# Designing a nanobody against a Sel1 repeat protein

The target was a Sel1 repeat family protein from Burkholderiales.

Target sequence: MKPRHLAAVLLLGCASAFAADKVPLPSSQELAKLYSEDQADRSGGPGAKIDWNAVSLRDEQRELRVKQLLAAGPLGGGEAYYHAAMVLQHASEPDDYLLAHDLCVIAISKGEPKAKWLAAASLDRYLISIARPQRYGTQFRGTNNHPPRLAPIDPTVSDTLRQELDVPTLAEAKLKEADMVKFFEKAQANKTTR

Starting nanobody, numbered sequentially like the target: QVQLQESGGGLVQAGGSLRLSCAASGSISSHRRQGWYRQAPGKQRELLASIYRRGKPVYADSVKDRFTISRDNAKNTVYLQINSLKPEDTAVYYCNSVRGPYSWLDLEYWGQGTQVTVSS

Here is the predicted structure of the unmutated complex.
Amino acid sequence: MKPRHLAAVLLLGCASAFAADKVPLPSSQELAKLYSEDQADRSGGPGAKIDWNAVSLRDEQRELRVKQLLAAGPLGGGEAYYHAAMVLQHASEPDDYLLAHDLCVIAISKGEPKAKWLAAASLDRYLISIARPQRYGTQFRGTNNHPPRLAPIDPTVSDTLRQELDVPTLAEAKLKEADMVKFFEKAQANKTTR
Amino acid sequence: QVQLQESGGGLVQAGGSLRLSCAASGSISSHRRQGWYRQAPGKQRELLASIYRRGKPVYADSVKDRFTISRDNAKNTVYLQINSLKPEDTAVYYCNSVRGPYSWLDLEYWGQGTQVTVSS
């Protein structure tokens, strides 16, 4: 988390156009907090006991706040755009995922390599949300009776494109799928009632 | 584990209307969206309408003037009003609810379907 004492530098005013490039914007500090909260809400992975109703309400509040900050001006450096994109990745509507993808492109252009995977993931989620095959294989679907499986993938997308975006190869994604199937089957075998 | 059950299908004459219901065994108000789909024999399952968490509906072009999706969160039920029915609307109709808790995972809950048959 960036310290808030850097906000005091904005009060000096001299050479402000050039100084603004070197001082974290208040929006950047707030986005780091929103990102930290978003990630904390999801710690523990699949199968963890998370109150998804409560998380969904906080996700919505964070989504609205990200949009307010973006409407008010630049968010800051690449990391700020990456933080904003992660919040929008957990939103509900197709246009939110498309916006997350746009923010990842900006983050990458500003030198934030963490946004590479998220750029692929947000585009994949957008495509799935409009009933199209995903491109990179970042997204899995579980059902009420079946283990998570890779959502349908456009077969024309190469592993070169995946690797350039820090996405595992298709073979690696299929190994992850197989591991999740084994985990799901083991969990079902250990249950005494259904 | 949320379970979904569709109802309200049946035999109807062309030009008629039906209201389909999708009752959930638990809360779906925190889920990202619900959708109605249909699948005719030998065809792919087709998305007809979605309703997002905040209540915004979206429709496939083929049905947007005839179908209306709505949700009653207190009853955990999603509805599809289907009007001006045509023989080509004959299909099994399915509902789903989608929760997307992680950056890489969607959880989809599907009903078993309800048959709609439109006689000419």

All structures and mutational effects described here were inferred by computation, not measured.

## Variant 1: R54Y and G100L

Introducing R54Y and G100L into the binder decreased its predicted affinity for the target. In CDR2, Arg54 had formed salt bridges with the target's Glu60 and Glu63, whereas Tyr54 offered only packing and a hydrogen bond. In CDR3, Leu100 added packing against the target's Tyr97 and Arg125, which may not have offset the change in CDR2.

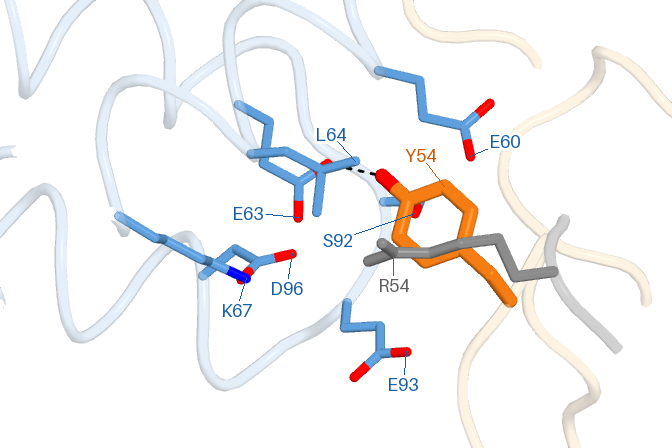
R54Y near the target's Glu60 and Glu63, with the old side chain gray, the new one orange and target residues blue. Each close-up shows one of several predicted models, with close polar atoms joined by dashes; the text goes by what most predictions agree on, which may be fewer bonds.

## Variant 2: R54N, S103L and L105E

Versus the parent sequence, the R54N/S103L/L105E variant was predicted to be a much weaker binder. No reliable complex emerged, so its contacts were unknown. Leu105 had rested against the target's Phe140, Arg141 and Pro148, a partly nonpolar site that might accept a carboxylate poorly, although either other mutation could have contributed.

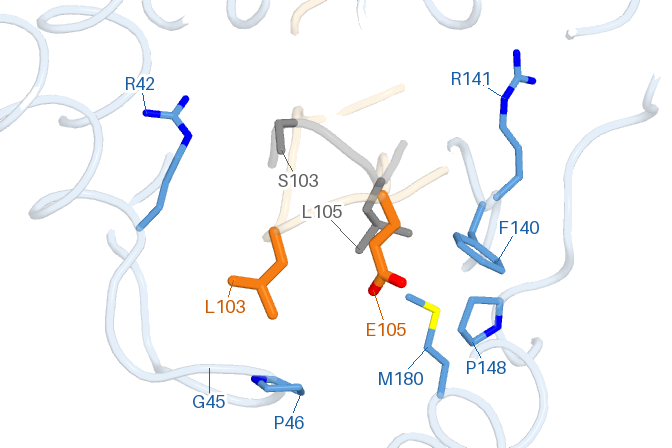
L105E and S103L, with target residues including Phe140, Arg141 and Pro148.

## Variant 3: R32E and S103T

Predicted binding by the R32E/S103T variant trailed that of the parent sequence. In CDR1, Glu32 kept a hydrogen bond to the target's Tyr97 but lost arginine's bond to the Ala91 backbone and some packing. Thr103 lost the backbone hydrogen bond to the target's His90. Removing a positive charge near the target's Arg125 apparently did not compensate.

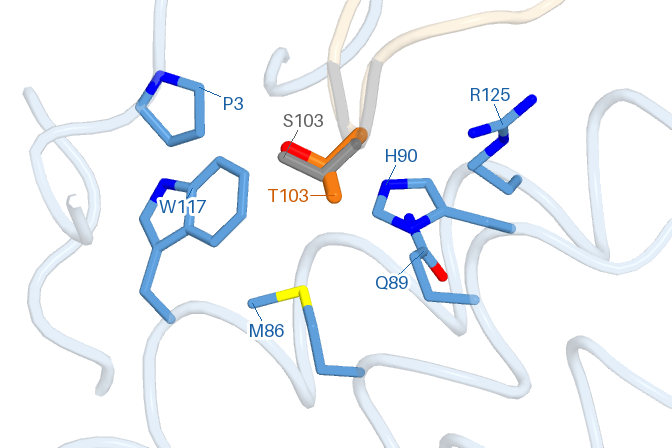
S103T beside the target's Gln89, His90 and Trp117.

## Variant 4: R54H, L105Y and Y109I

One would expect the R54H/L105Y/Y109I variant to bind far more weakly than the parent sequence. His54 hydrogen-bonded to the target's Glu60 but formed no salt bridges, and Ile109 still touched the target's Asn144. Tyr105 retained only leucine's contact with the target's Phe140, losing Arg141, Pro148 and a backbone hydrogen bond to Arg125. The larger ring may have fitted poorly.

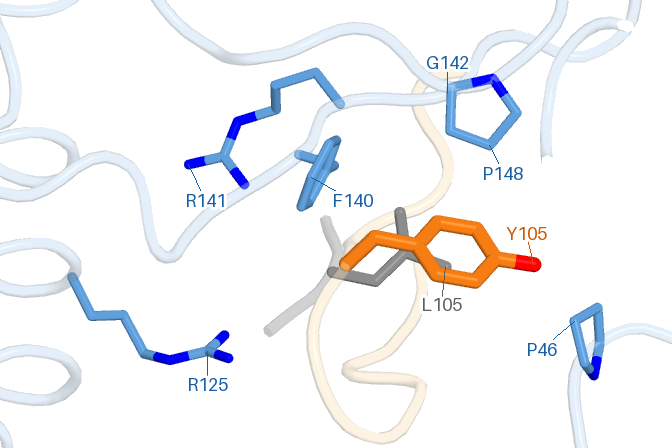
L105Y near the target's Arg125, Phe140, Arg141 and Pro148.

## Variant 5: G100L and Y102S

Introducing G100L and Y102S increased the binder's predicted affinity. Leu100 again lay against the target's Tyr97 and Arg125, supplying nonpolar surface that glycine lacked. Ser102 gave up tyrosine's contacts with the target's Arg42, Gly45, Pro46 and Trp52 but kept the backbone hydrogen bond to Arg125, suggesting that the ring was dispensable. This variant became the parent sequence.

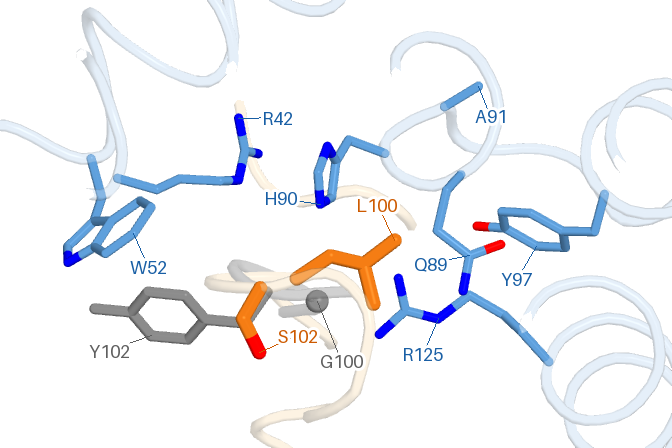
Y102S and G100L near the target's Arg42, Trp52, Tyr97 and Arg125.

## Variant 6: R99G, S103T and Y109T

Against its new parent, the R99G/S103T/Y109T variant was probably a much weaker binder. Gly99 lost arginine's packing on the target's Trp52, and Thr109 made no lasting contact. Thr103 kept its backbone hydrogen bonds and even reached the target's Met86, so the shortened side chains at either end of CDR3 offered the more visible explanation.

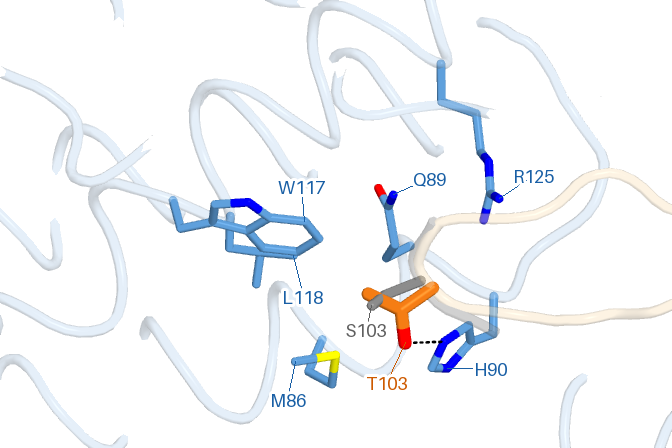
S103T among the target's Met86, Gln89, His90 and Trp117.

## Variant 7: Y52H and S103A

Predicted binding by the Y52H/S103A variant surpassed that of the parent sequence. In CDR2, Tyr52 had only packed against the target's Ser92, Glu93 and Pro94, whereas His52 hydrogen-bonded to the first two, plausibly a better match for this polar loop. Ala103 preserved the backbone bonds to the target's Gln89, His90 and Gln139 and the packing on Trp117, none of which needed a hydroxyl. Both mutations were carried forward.

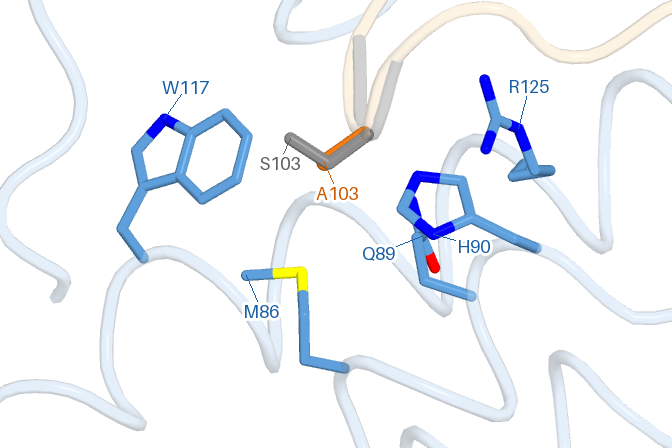
S103A beside the target's Gln89, His90 and Trp117.

## Variant 8: R33K, A103P and D106S

The R33K/A103P/D106S variant would be expected to bind far more weakly than the parent sequence. In CDR1, Lys33 lost arginine's packing and hydrogen bond with the target's Tyr97. Pro103, which has no amide hydrogen, lost the backbone bond to the target's His90. Ser106 kept its backbone pairing but dropped the salt bridge to the target's Arg125. These losses could not be weighed separately.

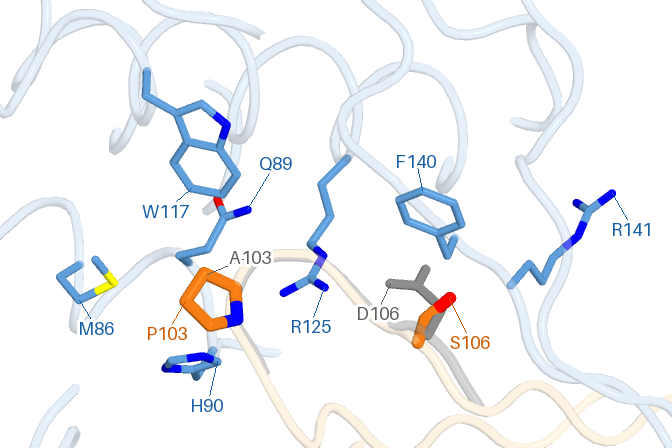
A103P and D106S near the target's His90, Trp117, Arg125 and Phe140.

## Variant 9: R53D, P101G and L107P

Introducing R53D, P101G and L107P sharply decreased predicted affinity. Asp53 gained hydrogen bonds but placed a negative charge near the target's Glu60 and Glu93. Gly101 lost proline's packing on the target's Trp52, and Pro107 only grazed the target's Gly142 and Thr143. Charge repulsion and poorer CDR3 packing may both have contributed.

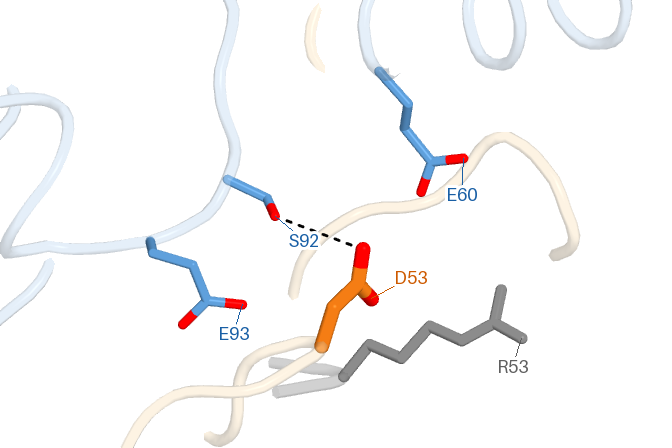
R53D near the target's Glu60, Ser92 and Glu93, with the old binder superimposed on the new pose.

## Variant 10: R53K, R54G and D106A

Versus the parent sequence, the R53K/R54G/D106A variant was predicted to be the stronger binder. Lys53 and Gly54 scarcely reached the target's Glu60, and position 54 lost its salt bridge there. Ala106 lost the salt bridge to the target's Arg125 but still paired with the Phe140 and Gly142 backbone. Although the binder's Arg32 and Arg33 gained contacts with the target's Ser92, the contacts did not clearly explain the improvement. Neither salt bridge was evidently required, and this variant became the parent sequence.

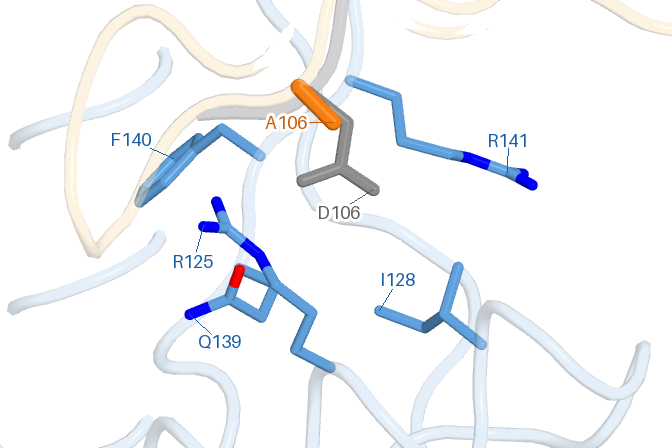
D106A near the target's Arg125, Phe140 and Arg141.

## Variant 11: R99W, P101I and S102P

Predicted binding by the R99W/P101I/S102P variant fell far below that of the parent sequence. Trp99 and Ile101 still packed on the target's Trp52, and the backbone bonds to its Arg42 and Arg125 survived. The binder's Ser30, however, lost its hold on the target's Trp52 and Asn53. The bulky tryptophan or relocated proline may have disturbed the neighboring loop.

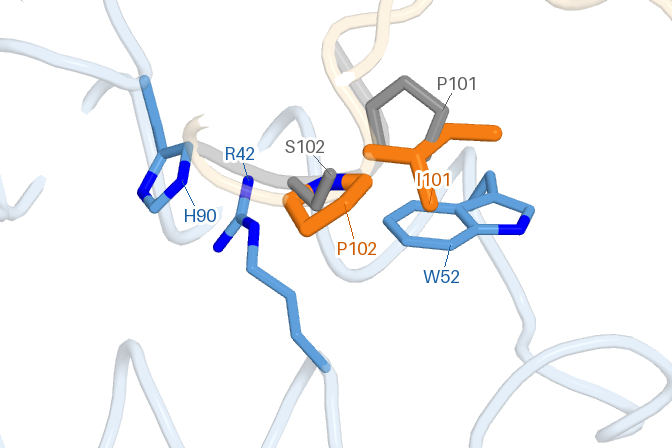
P101I and S102P near the target's Arg42, Trp52 and His90.

## Variant 12: H52F, K53R and L107I

One would expect much weaker binding from the H52F/K53R/L107I variant than from its parent. Phe52 could not reproduce histidine's hydrogen bond to the target's Glu93, and Ile107 lost contact with the target's Thr143. Arg53 gained a salt bridge to the target's Glu63, but this did not rescue the combination.

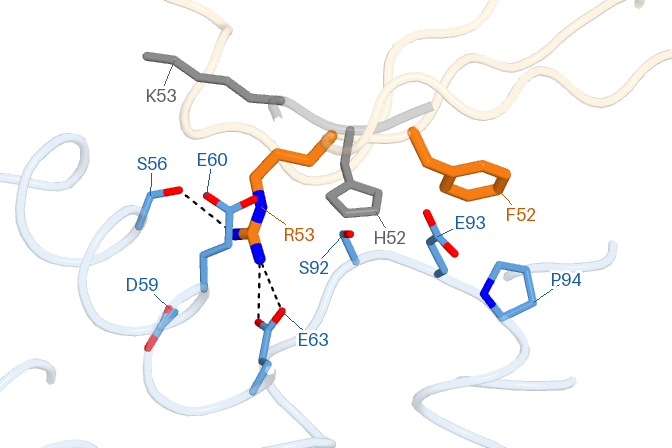
H52F and K53R near the target's Ser56, Glu63, Ser92 and Glu93.

## Variant 13: R33H and P101Q

Introducing R33H and P101Q greatly reduced predicted affinity. Arg33 had packed against and hydrogen-bonded to the target's Ser92 and Tyr97, whereas the shorter His33 made no stable contact. Gln101 retained proline's contacts with the target's Arg42 and Trp52. Lost reach at position 33 was a plausible cause, though a more flexible CDR3 could also have mattered.

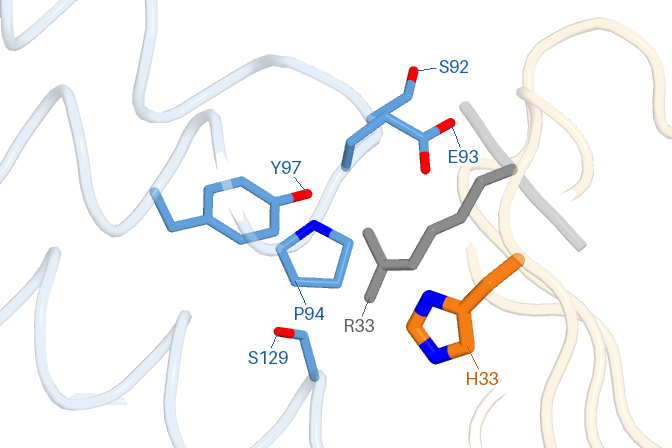
R33H near the target's Ser92, Glu93 and Tyr97.

## Variant 14: S29T and A103K

Compared with the parent sequence, the S29T/A103K variant was probably an equally good binder. In CDR1, Thr29 lost serine's hydrogen bond to the target's Asn53. Lys103 kept the backbone bonds and packed on the target's Met86 and Trp117, suggesting room for a long, flexible side chain. The parent sequence was retained.

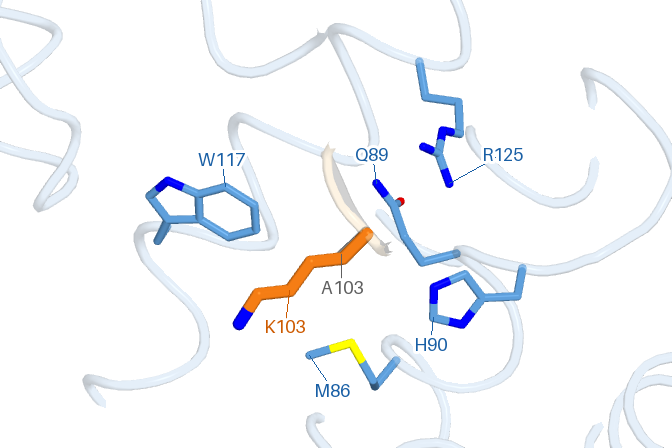
A103K among the target's Met86, Gln89, His90 and Trp117.

## Variant 15: S102E and L105D

Predicted binding by the S102E/L105D variant lagged far behind that of the parent sequence, and the complex could not be modelled with confidence. Both original residues had bonded to the target's Arg125 through their backbones, and Leu105 had also packed on its Phe140 and Pro148. As in variant 2, placing an acid at this nonpolar contact may have been costly.

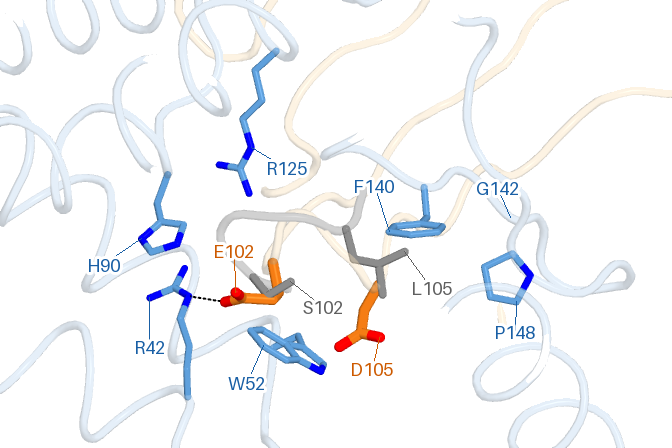
L105D and S102E near the target's Arg42, Arg125, Phe140 and Pro148.

## Variant 16: S30F and S102N

The S30F/S102N variant would be expected to bind much more weakly than the parent sequence. Ser30 had sat against the target's Trp52 and Asn53, but Phe30 found no steady partner, and the binder's Arg33 lost the target's Tyr97. Asn102 added a backbone bond to the target's His90. The visible losses thus centered on CDR1, where the ring may have been too large.

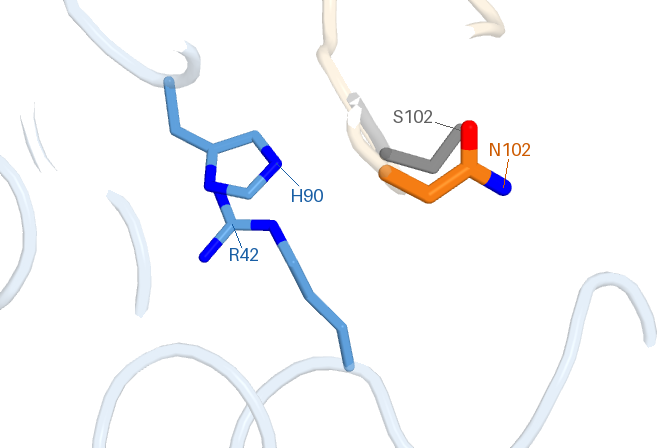
S102N near the target's Arg42 and His90.

## Variant 17: H52Q, L100T and Y109Q

Introducing H52Q, L100T and Y109Q lowered predicted affinity. Gln52 still touched the target's Glu93 but no longer hydrogen-bonded to it. The smaller, more polar Thr100 lost leucine's packing on the target's His90 and Tyr97, and Gln109 hardly reached the target's Thr143 and Asn144. The decline may have reflected all three losses.

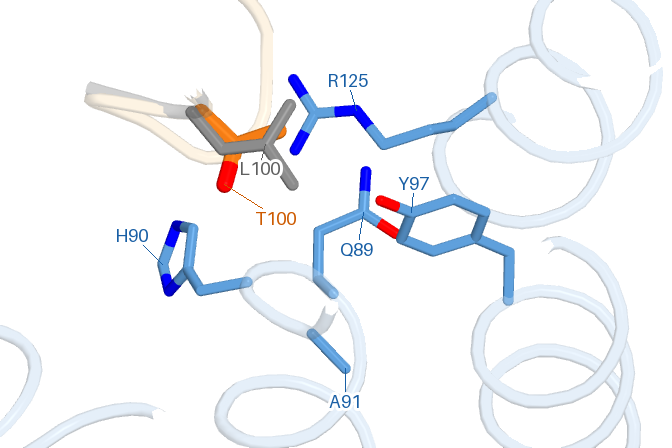
L100T near the target's His90, Tyr97 and Arg125.

## Variant 18: I51L, S102G and L107I

Versus the parent sequence, the I51L/S102G/L107I variant was predicted to be a far weaker binder. Position 51 in CDR2 made little contact before or after, and Gly102 kept the backbone bond to the target's Arg125. Ile107 only brushed the target's Gly142 and Thr143, where leucine had packed. Altered branching or added flexibility may have loosened CDR3, but these modest changes did not fully explain the drop.

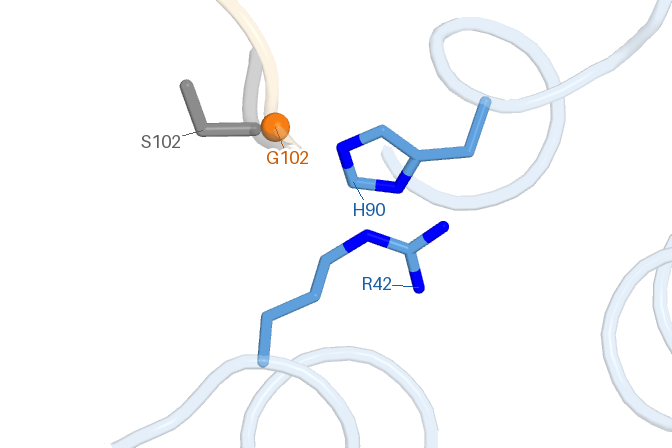
S102G near the target's Arg42 and His90.

## The final design and the target's preferences

Variant 10 was the best design, with a confidently modelled interface and much stronger predicted binding than the starting nanobody. It carried Y52H, R53K, R54G, G100L, Y102S, S103A and D106A.

Final sequence: QVQLQESGGGLVQAGGSLRLSCAASGSISSHRRQGWYRQAPGKQRELLASIHKGGKPVYADSVKDRFTISRDNAKNTVYLQINSLKPEDTAVYYCNSVRLPSAWLALEYWGQGTQVTVSS

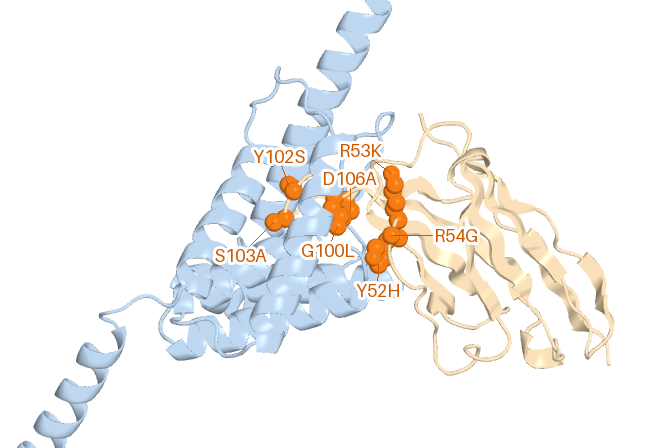
The final complex, with the target pale blue, the binder pale orange and side chains differing from the start as orange spheres.

Because mutations were always combined, preferences at single positions remained inferences. The predictions favored a CDR3 held largely by backbone hydrogen bonds: residues 100–103 and 105 to the target's Arg42, Gln89, His90, Arg125 and Gln139, and residues 104, 106 and 108 to its Phe140 and Gly142.

Around this backbone, they favored nonpolar packing, with Leu100 on the target's His90, Tyr97 and Arg125, Pro101 on Trp52, Leu105 on Phe140 and Pro148, and Leu107 on Gly142 and Thr143. Arg99 and Tyr109 packed at the loop's ends, and serine at 102 and alanine at 103 and 106 sufficed. Trp104, against the target's Trp117, Phe140 and Met180, and Glu108, paired with its Arg141, were never varied.

Outside CDR3, the predictions favored a small Ser30 and hydrogen-bonding side chains, namely Arg32, Arg33 and His52, around the target's Ser92, Glu93 and Tyr97. The salt bridges from positions 54 and 106 appeared dispensable. The predictions argued against acids at 32, 53 or 105, a bulky residue at 30, shorter side chains at 33, and replacement of Arg99, Pro101, Leu105 or Leu107.